Client: The target is phenylalanyl-tRNA synthetase subunit beta from Microbacterium: MHWRRWRSQARTRIAATGPLQSLTIAELRLSEQPLTIDPHPHRRVRAWVRFGETPARVEAIVARWTPDAVGIRFTIGGASHRCWVWLGAVETI

The starting nanobody, numbered sequentially along its chain, is: EVQLVESGGGVVQPGGSLRLSCAASGFTFSTYLVYWYRQAAGIERELIASIQYIGRKYYVKSVKGRFTISRDNSENTMYLQMNSLRAEDTGLYYCATRKFDFREIPTDFHWGQGTLVTVSS

Predicted starting complex, target first:
Amino acid sequence: MHWRRWRSQARTRIAATGPLQSLTIAELRLSEQPLTIDPHPHRRVRAWVRFGETPARVEAIVARWTPDAVGIRFTIGGASHRCWVWLGAVETI
Amino acid sequence: EVQLVESGGGVVQPGGSLRLSCAASGFTFSTYLVYWYRQAAGIERELIASIQYIGRKYYVKSVKGRFTISRDNSENTMYLQMNSLRAEDTGLYYCATRKFDFREIPTDFHWGQGTLVTVSS
Repeated sequence: MHWRRWRSQARTRIAATGPLQSLTIAELRLSEQPLTIDPHPHRRVRAWVRFGETPARVEAIVARWTPDAVGIRFTIGGASHRCWVWLGAVETI
Repeated sequence: EVQLVESGGGVVQPGGSLRLSCAASGFTFSTYLVYWYRQAAGIERELIASIQYIGRKYYVKSVKGRFTISRDNSENTMYLQMNSLRAEDTGLYYCATRKFDFREIPTDFHWGQGTLVTVSS
């Protein structure tokens, strides 16, 4: 039980270090490539994200994607987060 | 069965160049997305270059202008030309590929075993 509390506290501290980074509109290039939106997001992945400059590995739900990028949703300490990451930052569970 | 084999790693002085190759087999290479990652000691591997869906190339800031990713679909091979190498470029370099299917979430990567690049004087 203490290991789950320790990991939750570590992620909560990391989430407080800065703003969640996301790919920019220019990087996503949505006008040049197909965008797929899952109307019922359910697929779980592990993803690298950044809060400010601090990396974190999170479990997330995939909501949408392009050939290059994945839009994910995840929760840390009860707080909801959304961002876009490069496809290479994502592994299925 | 998908197989990726990297080669071309080695020891080089700062300012030097290396060309990495990644031979692919067991799949139709032209329908897959292609990537290069690197892993420095004590750090998770990071994406450094890719050939994106419409053929555009992406590079992280630390290598842009120095590294060039390319692919040769007729030889089922992808490459990473690395110029102006620096000590911080030292690490294991992995090629990776992933099938693109816009109707599904991305599948798992297929990874090579890695080739070591050491930049030291």

Consultant: Every structure and outcome here is a computed prediction, plausible but not verified by measurement.

Client: Can you tell me whether F100N/R103V/F109Q improves this binder's affinity?

Consultant: No, predicted affinity drops. In the binder's CDR3, Phe100 rests on target Pro67, Phe109 rests on target Gly88, and Arg103 grazes target Trp65. The candidate has no reliable pose. Trading two aromatic rings for polar amides may remove useful packing, but the substitutions cannot be judged separately. The starting design remains the template for the next candidate.

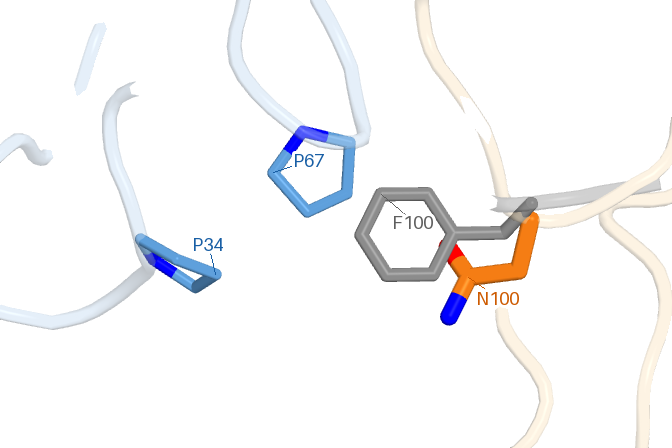
F100N on the earlier pose near target Pro34 and Pro67, with the old side chain gray, the new one orange and target residues blue. These views use one predicted model apiece and draw its polar contacts as dashes; the discussion ignores those that don't recur across predictions.

Client: Is complex formation favoured or disfavoured by Q52L/I105G/D108E?

Consultant: Strongly favoured, in the prediction. Binder Leu52 lies against target Asp68 and Trp86 as glutamine does, and its nonpolar side chain may suit the tryptophan better. Binder Gly105 only brushes target Arg43 and Trp65, giving up isoleucine's packing on the latter, and binder Glu108 lacks aspartate's hydrogen bond to target Thr92. However, binder Pro106 gains a backbone hydrogen bond to target Arg43, perhaps because glycine lets the loop settle differently. All three substitutions enter the template.

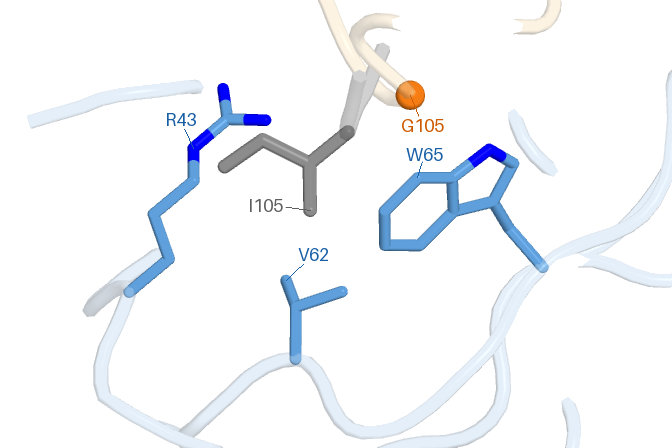
I105G with target Arg43, Val62 and Trp65.

Client: If Y35K/L52V/F100Y were the only difference from the template, would binding remain the same?

Consultant: No, it is predicted to decrease sharply. In the template, binder Tyr35 meets target Gly88, Leu52 meets target Asp68 and Trp86, and Phe100 meets target Pro67. The candidate cannot be placed with confidence, so the new charge, shorter side chain and added hydroxyl are all suspects.

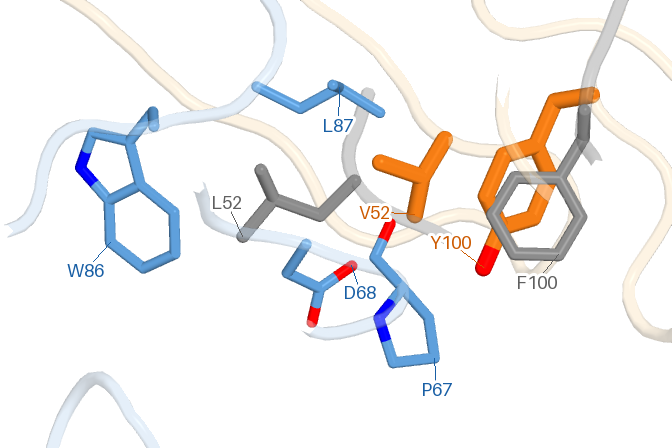
F100Y and L52V on the earlier pose, with target Pro67, Asp68 and Trp86.

Client: Could F29I/L52M/P106V cost the binder some of its grip?

Consultant: Yes, the modelled grip loosens greatly. Binder position 29 has no stable target contact either way, and Met52 keeps leucine's partners. Binder Val106 retains the backbone bond to target Arg43 and packing on Val70 and Val90, but loses target Leu87. Binder Leu47, Phe102 and Trp111 also part from target Ala89, Pro67 and Glu91, respectively. These scattered losses suggest a shifted fit that cannot be assigned to one substitution.

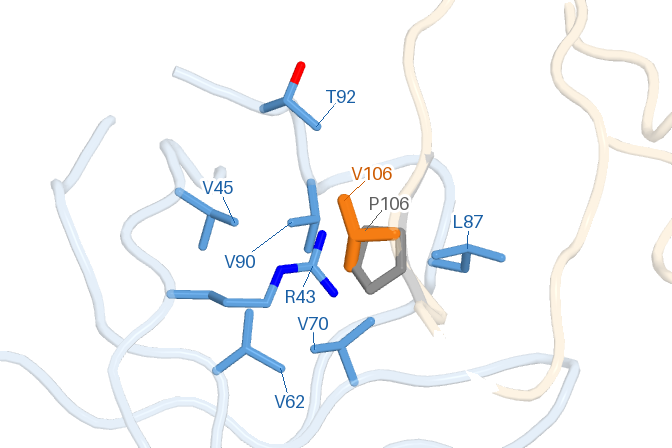
P106V with target Arg43, Val70, Leu87 and Val90.

Client: Would the P106G candidate bind better or worse than the template?

Consultant: Far worse, by prediction. Binder Pro106 nestles against a nonpolar patch of target Val70, Leu87 and Val90, and with glycine no dependable pose emerges. Glycine can still make backbone hydrogen bonds, so the likelier problem is a looser loop with no side chain to cover that patch.

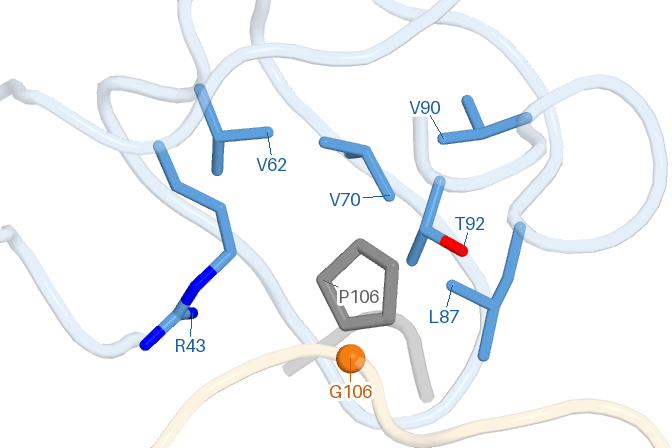
P106G with target Arg43, Val70, Leu87 and Val90.

Client: True or false: F102S/P106V/F109L would boost affinity.

Consultant: True, predicted affinity goes up. Here binder Val106 keeps all of proline's partners, including target Leu87, so valine appears to suit the patch. Binder Ser102 gives up ring packing on target Pro34 and Pro67 but holds the backbone bond to target Trp65. Binder Leu109 stays on target Glu91 while leaving Gly88. Elsewhere, binder Arg98 gains packing on target Leu87, and binder Leu47 loses target Ala89. The trio shares the credit and joins the template.

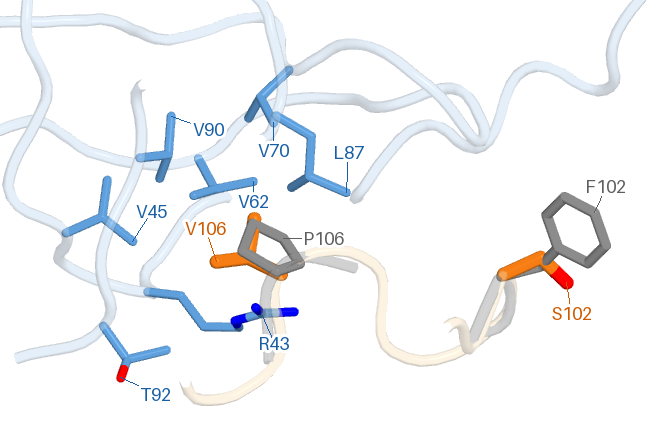
P106V and F102S, with target residues including Arg43, Val70, Leu87 and Val90.

Client: Does Y53F/Y58V/F100R improve affinity?

Consultant: No, computed affinity is about steady, so the template stays. Binder Phe53 keeps tyrosine's contact with target Pro67 and backbone bond to Asp68, and binder Val58 still reaches target Trp86. Binder Arg100 loses phenylalanine's hold on target Pro67, while binder Leu47 regains target Ala89. The rings at 58 and 100 seem dispensable in this combination.

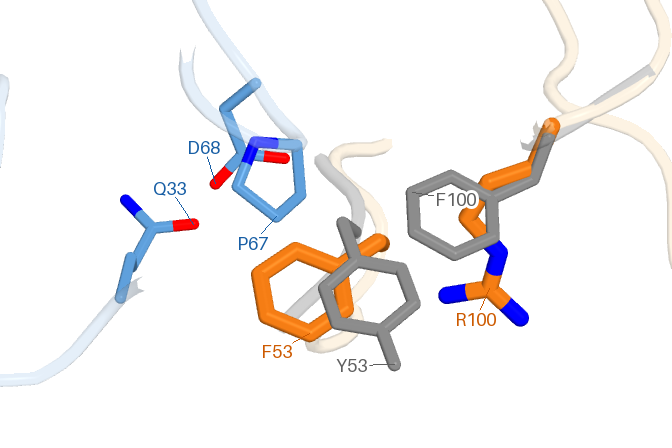
Y53F and F100R with target Gln33, Pro67 and Asp68.

Client: Does I54K favour or disfavour complex formation?

Consultant: It is predicted to favour it. Binder Ile54 leans on target Arg29, whereas lysine finds no lasting partner, and neighbouring binder Tyr53 gains contact with target Gln33. A polar residue may be more comfortable at this spot and let CDR2 settle, though the contacts explain little. Lys54 is carried into the template.

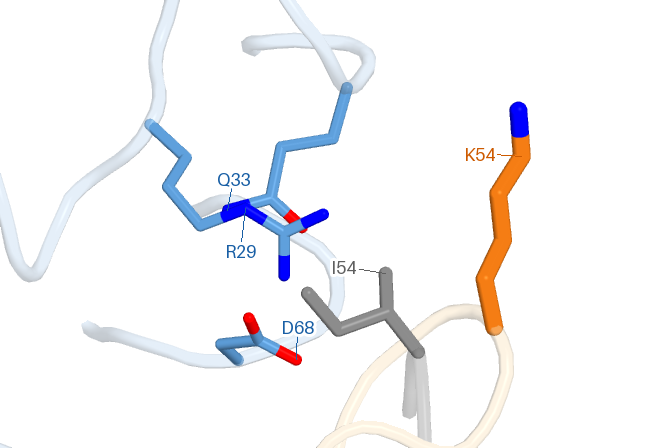
I54K with target Arg29, Gln33 and Asp68.

Client: With K54S as the only difference, would binding remain the same?

Consultant: Yes, it is expected to remain about the same. Unlike lysine, binder Ser54 hydrogen-bonds to target Asp68 through both backbone and side chain. Binder Arg56 adds a salt bridge to that aspartate and a bond to the backbone of target Glu27, while binder Tyr53 loses target Gln33. The new polar contacts may only repay the cost of shedding water. The template keeps Lys54.

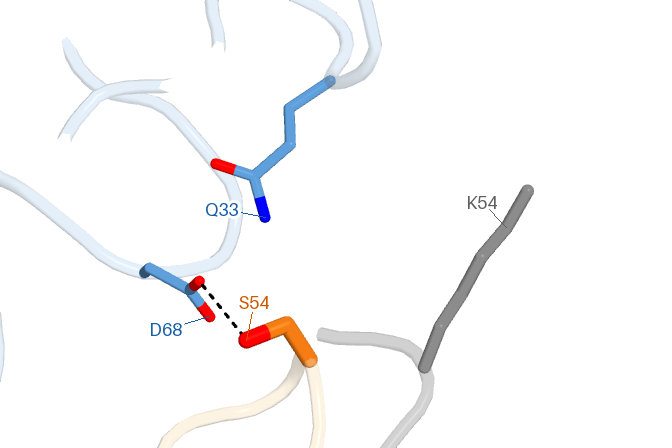
K54S with target Gln33 and Asp68.

Client: Could R98Y cost the binder some grip?

Consultant: Yes, the predicted grip loosens severely. Binder Arg98 hydrogen-bonds to the backbone of target Leu87 and Val90 and lies against that leucine. The tyrosine candidate has no trustworthy pose. Arginine can donate hydrogen bonds to several backbone carbonyls at once, which a rigid ring with one hydroxyl probably cannot imitate.

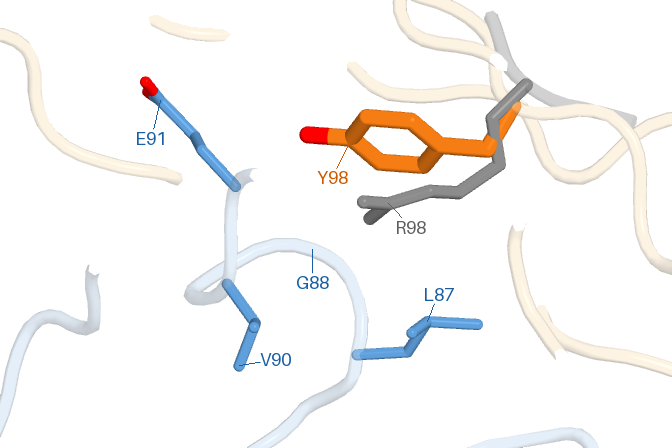
R98Y on the earlier pose, with target Leu87, Gly88, Val90 and Glu91.

Client: Would Y35S/R56F/S102Y bind better or worse than the template?

Consultant: Much worse, as modelled. Binder Ser35 loses tyrosine's contact with target Gly88. The rest looks harmless: binder Phe56 stays on target Arg29 without arginine's like charge, binder Tyr102 keeps the backbone bond to target Trp65 and adds one to Thr36, and binder Leu33 reaches target Leu87. Losing the ring at 35 is a plausible cause, though it is not isolated here.

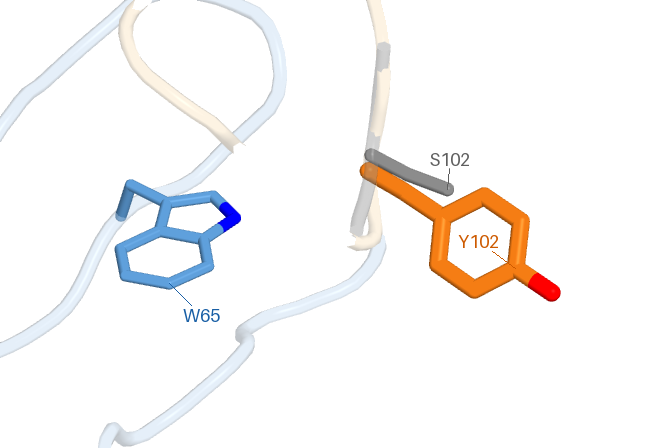
S102Y with target Trp65.

Client: True or false: Y53T would raise affinity.

Consultant: False; predicted affinity stays roughly level. Binder Tyr53 spreads over target Gln33, Pro34 and Pro67. Threonine instead hydrogen-bonds to target Gln33 and Asp68 and sits against the aspartate, keeping the backbone bond to it. Polar contacts apparently make up for the lost ring. The template retains Tyr53.

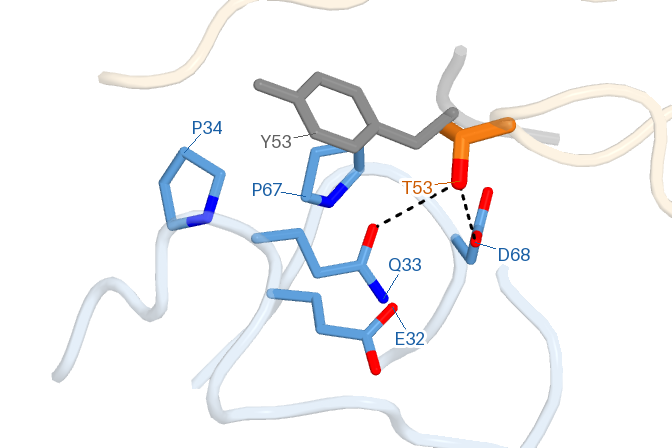
Y53T with target Gln33, Pro34, Pro67 and Asp68.

Client: Can you tell me whether Y35R improves affinity?

Consultant: No, predicted affinity drops steeply. Binder Tyr35 lies on target Gly88, and the arginine candidate cannot be positioned reliably. Glycine leaves the target's backbone open to a flat ring, and a long, charged side chain probably fits poorly there. This single substitution strengthens the suspicion about lysine and serine at the same position.

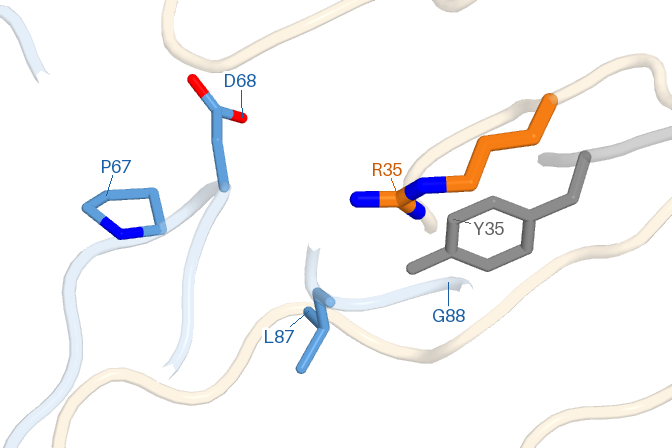
Y35R with target Pro67, Asp68, Leu87 and Gly88.

Client: Is complex formation favoured or disfavoured by V106E?

Consultant: Heavily disfavoured, in the prediction. In this template, binder Val106 touches target Val45, Val70, Leu87 and Val90 and makes a backbone bond to target Arg43. Glutamate yields no credible pose, probably because it would bury a charge among nonpolar side chains. Together with the glycine result, this suggests the patch needs hydrophobic cover.

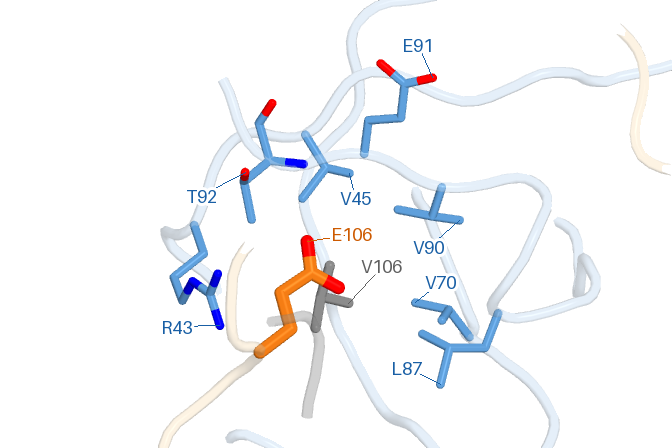
V106E on the earlier pose, with target Val45, Val70, Leu87 and Val90.

Client: If only Y35F/Y53P/F100Y differed from the template, would binding remain the same?

Consultant: No, it is expected to decrease greatly. Binder Phe35 and Tyr100 preserve the contacts with target Gly88 and Pro67, respectively. Binder Pro53 loses all of tyrosine's packing and the backbone bond to target Asp68, and binder Leu52 leaves target Trp86. New salt bridges from binder Glu46 and Arg56 to target Arg50 and Asp68 do not compensate. Proline lacks an amide hydrogen and constrains the backbone, making it the leading but unproven suspect.

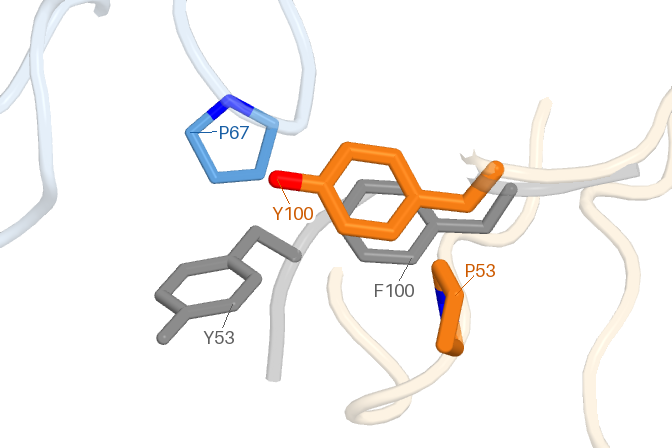
Y53P and F100Y near target Pro67, with the old binder laid onto the new pose.

Client: Could Y53K/S102T/E104G cost the binder some of its hold?

Consultant: Yes, the computed hold loosens a great deal. The backbone bonds all survive, from binder positions 53, 102 and 104 to target Asp68, Trp65 and Arg43, respectively. Binder Lys53 keeps target Pro67 but loses Gln33 and Pro34. Since threonine is tolerated at 53, the contacts do not readily explain so large a fall. A second glycine beside binder Gly105 might make CDR3 too flexible.

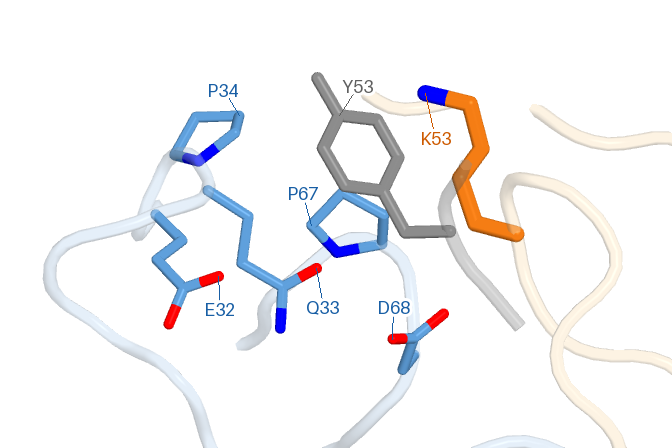
Y53K with target Gln33, Pro34, Pro67 and Asp68.

Client: Would T107V bind better or worse than the template?

Consultant: Worse, by prediction. Either residue at binder position 107 only skims target Thr92, while binder Arg56 gains a bond to the backbone of target Glu27 and a salt bridge to target Asp68. These contacts do not account for the decline. Valine has nearly threonine's shape, so the hydroxyl may matter to the loop itself.

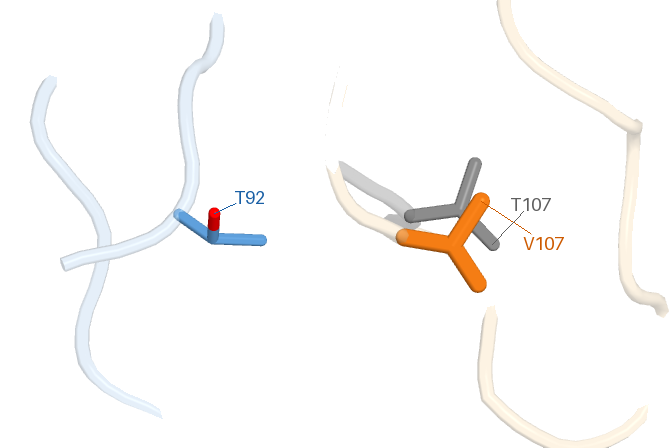
T107V with target Thr92.

Client: Which design ranks highest overall?

Consultant: The current template, carrying Q52L/I54K/F102S/I105G/P106V/D108E/F109L, which has a confidently modelled interface and is predicted to bind far better than the start: EVQLVESGGGVVQPGGSLRLSCAASGFTFSTYLVYWYRQAAGIERELIASILYKGRKYYVKSVKGRFTISRDNSENTMYLQMNSLRAEDTGLYYCATRKFDSREGVTELHWGQGTLVTVSS

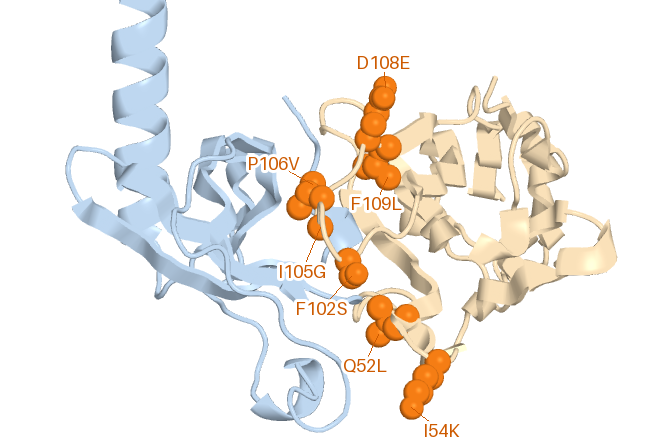
The whole final complex, with the target pale blue, the binder pale orange and side chains that differ from the start as orange spheres.

Client: What does this target want from a binder?

Consultant: The predictions most clearly favour three features. Binder position 106 needs a compact nonpolar side chain, valine or proline, against target Val70, Leu87 and Val90. Position 98 calls for arginine to bond with the backbone of target Leu87 and Val90, and position 35 for tyrosine over target Gly88.

Around these, the favoured design places binder Leu52 on target Trp86 and glycine at 105, though both are supported only as part of a group. Backbone bonds link binder positions 53, 102, 104 and 106 to target Asp68, Trp65 and Arg43. In the framework, binder Tyr37 bonds to the backbone of target Gly88, and binder Glu44 pairs with target Arg57. Binder position 53 accepts tyrosine or threonine, and 54 prefers lysine or serine to isoleucine.

The predictions argue against glycine or glutamate at 106, tyrosine at 98, positive charge at 35, valine at 107 and, less certainly, proline at 53. They favour preserving the packing and backbone bonds over simply adding salt bridges or hydrogen bonds around them.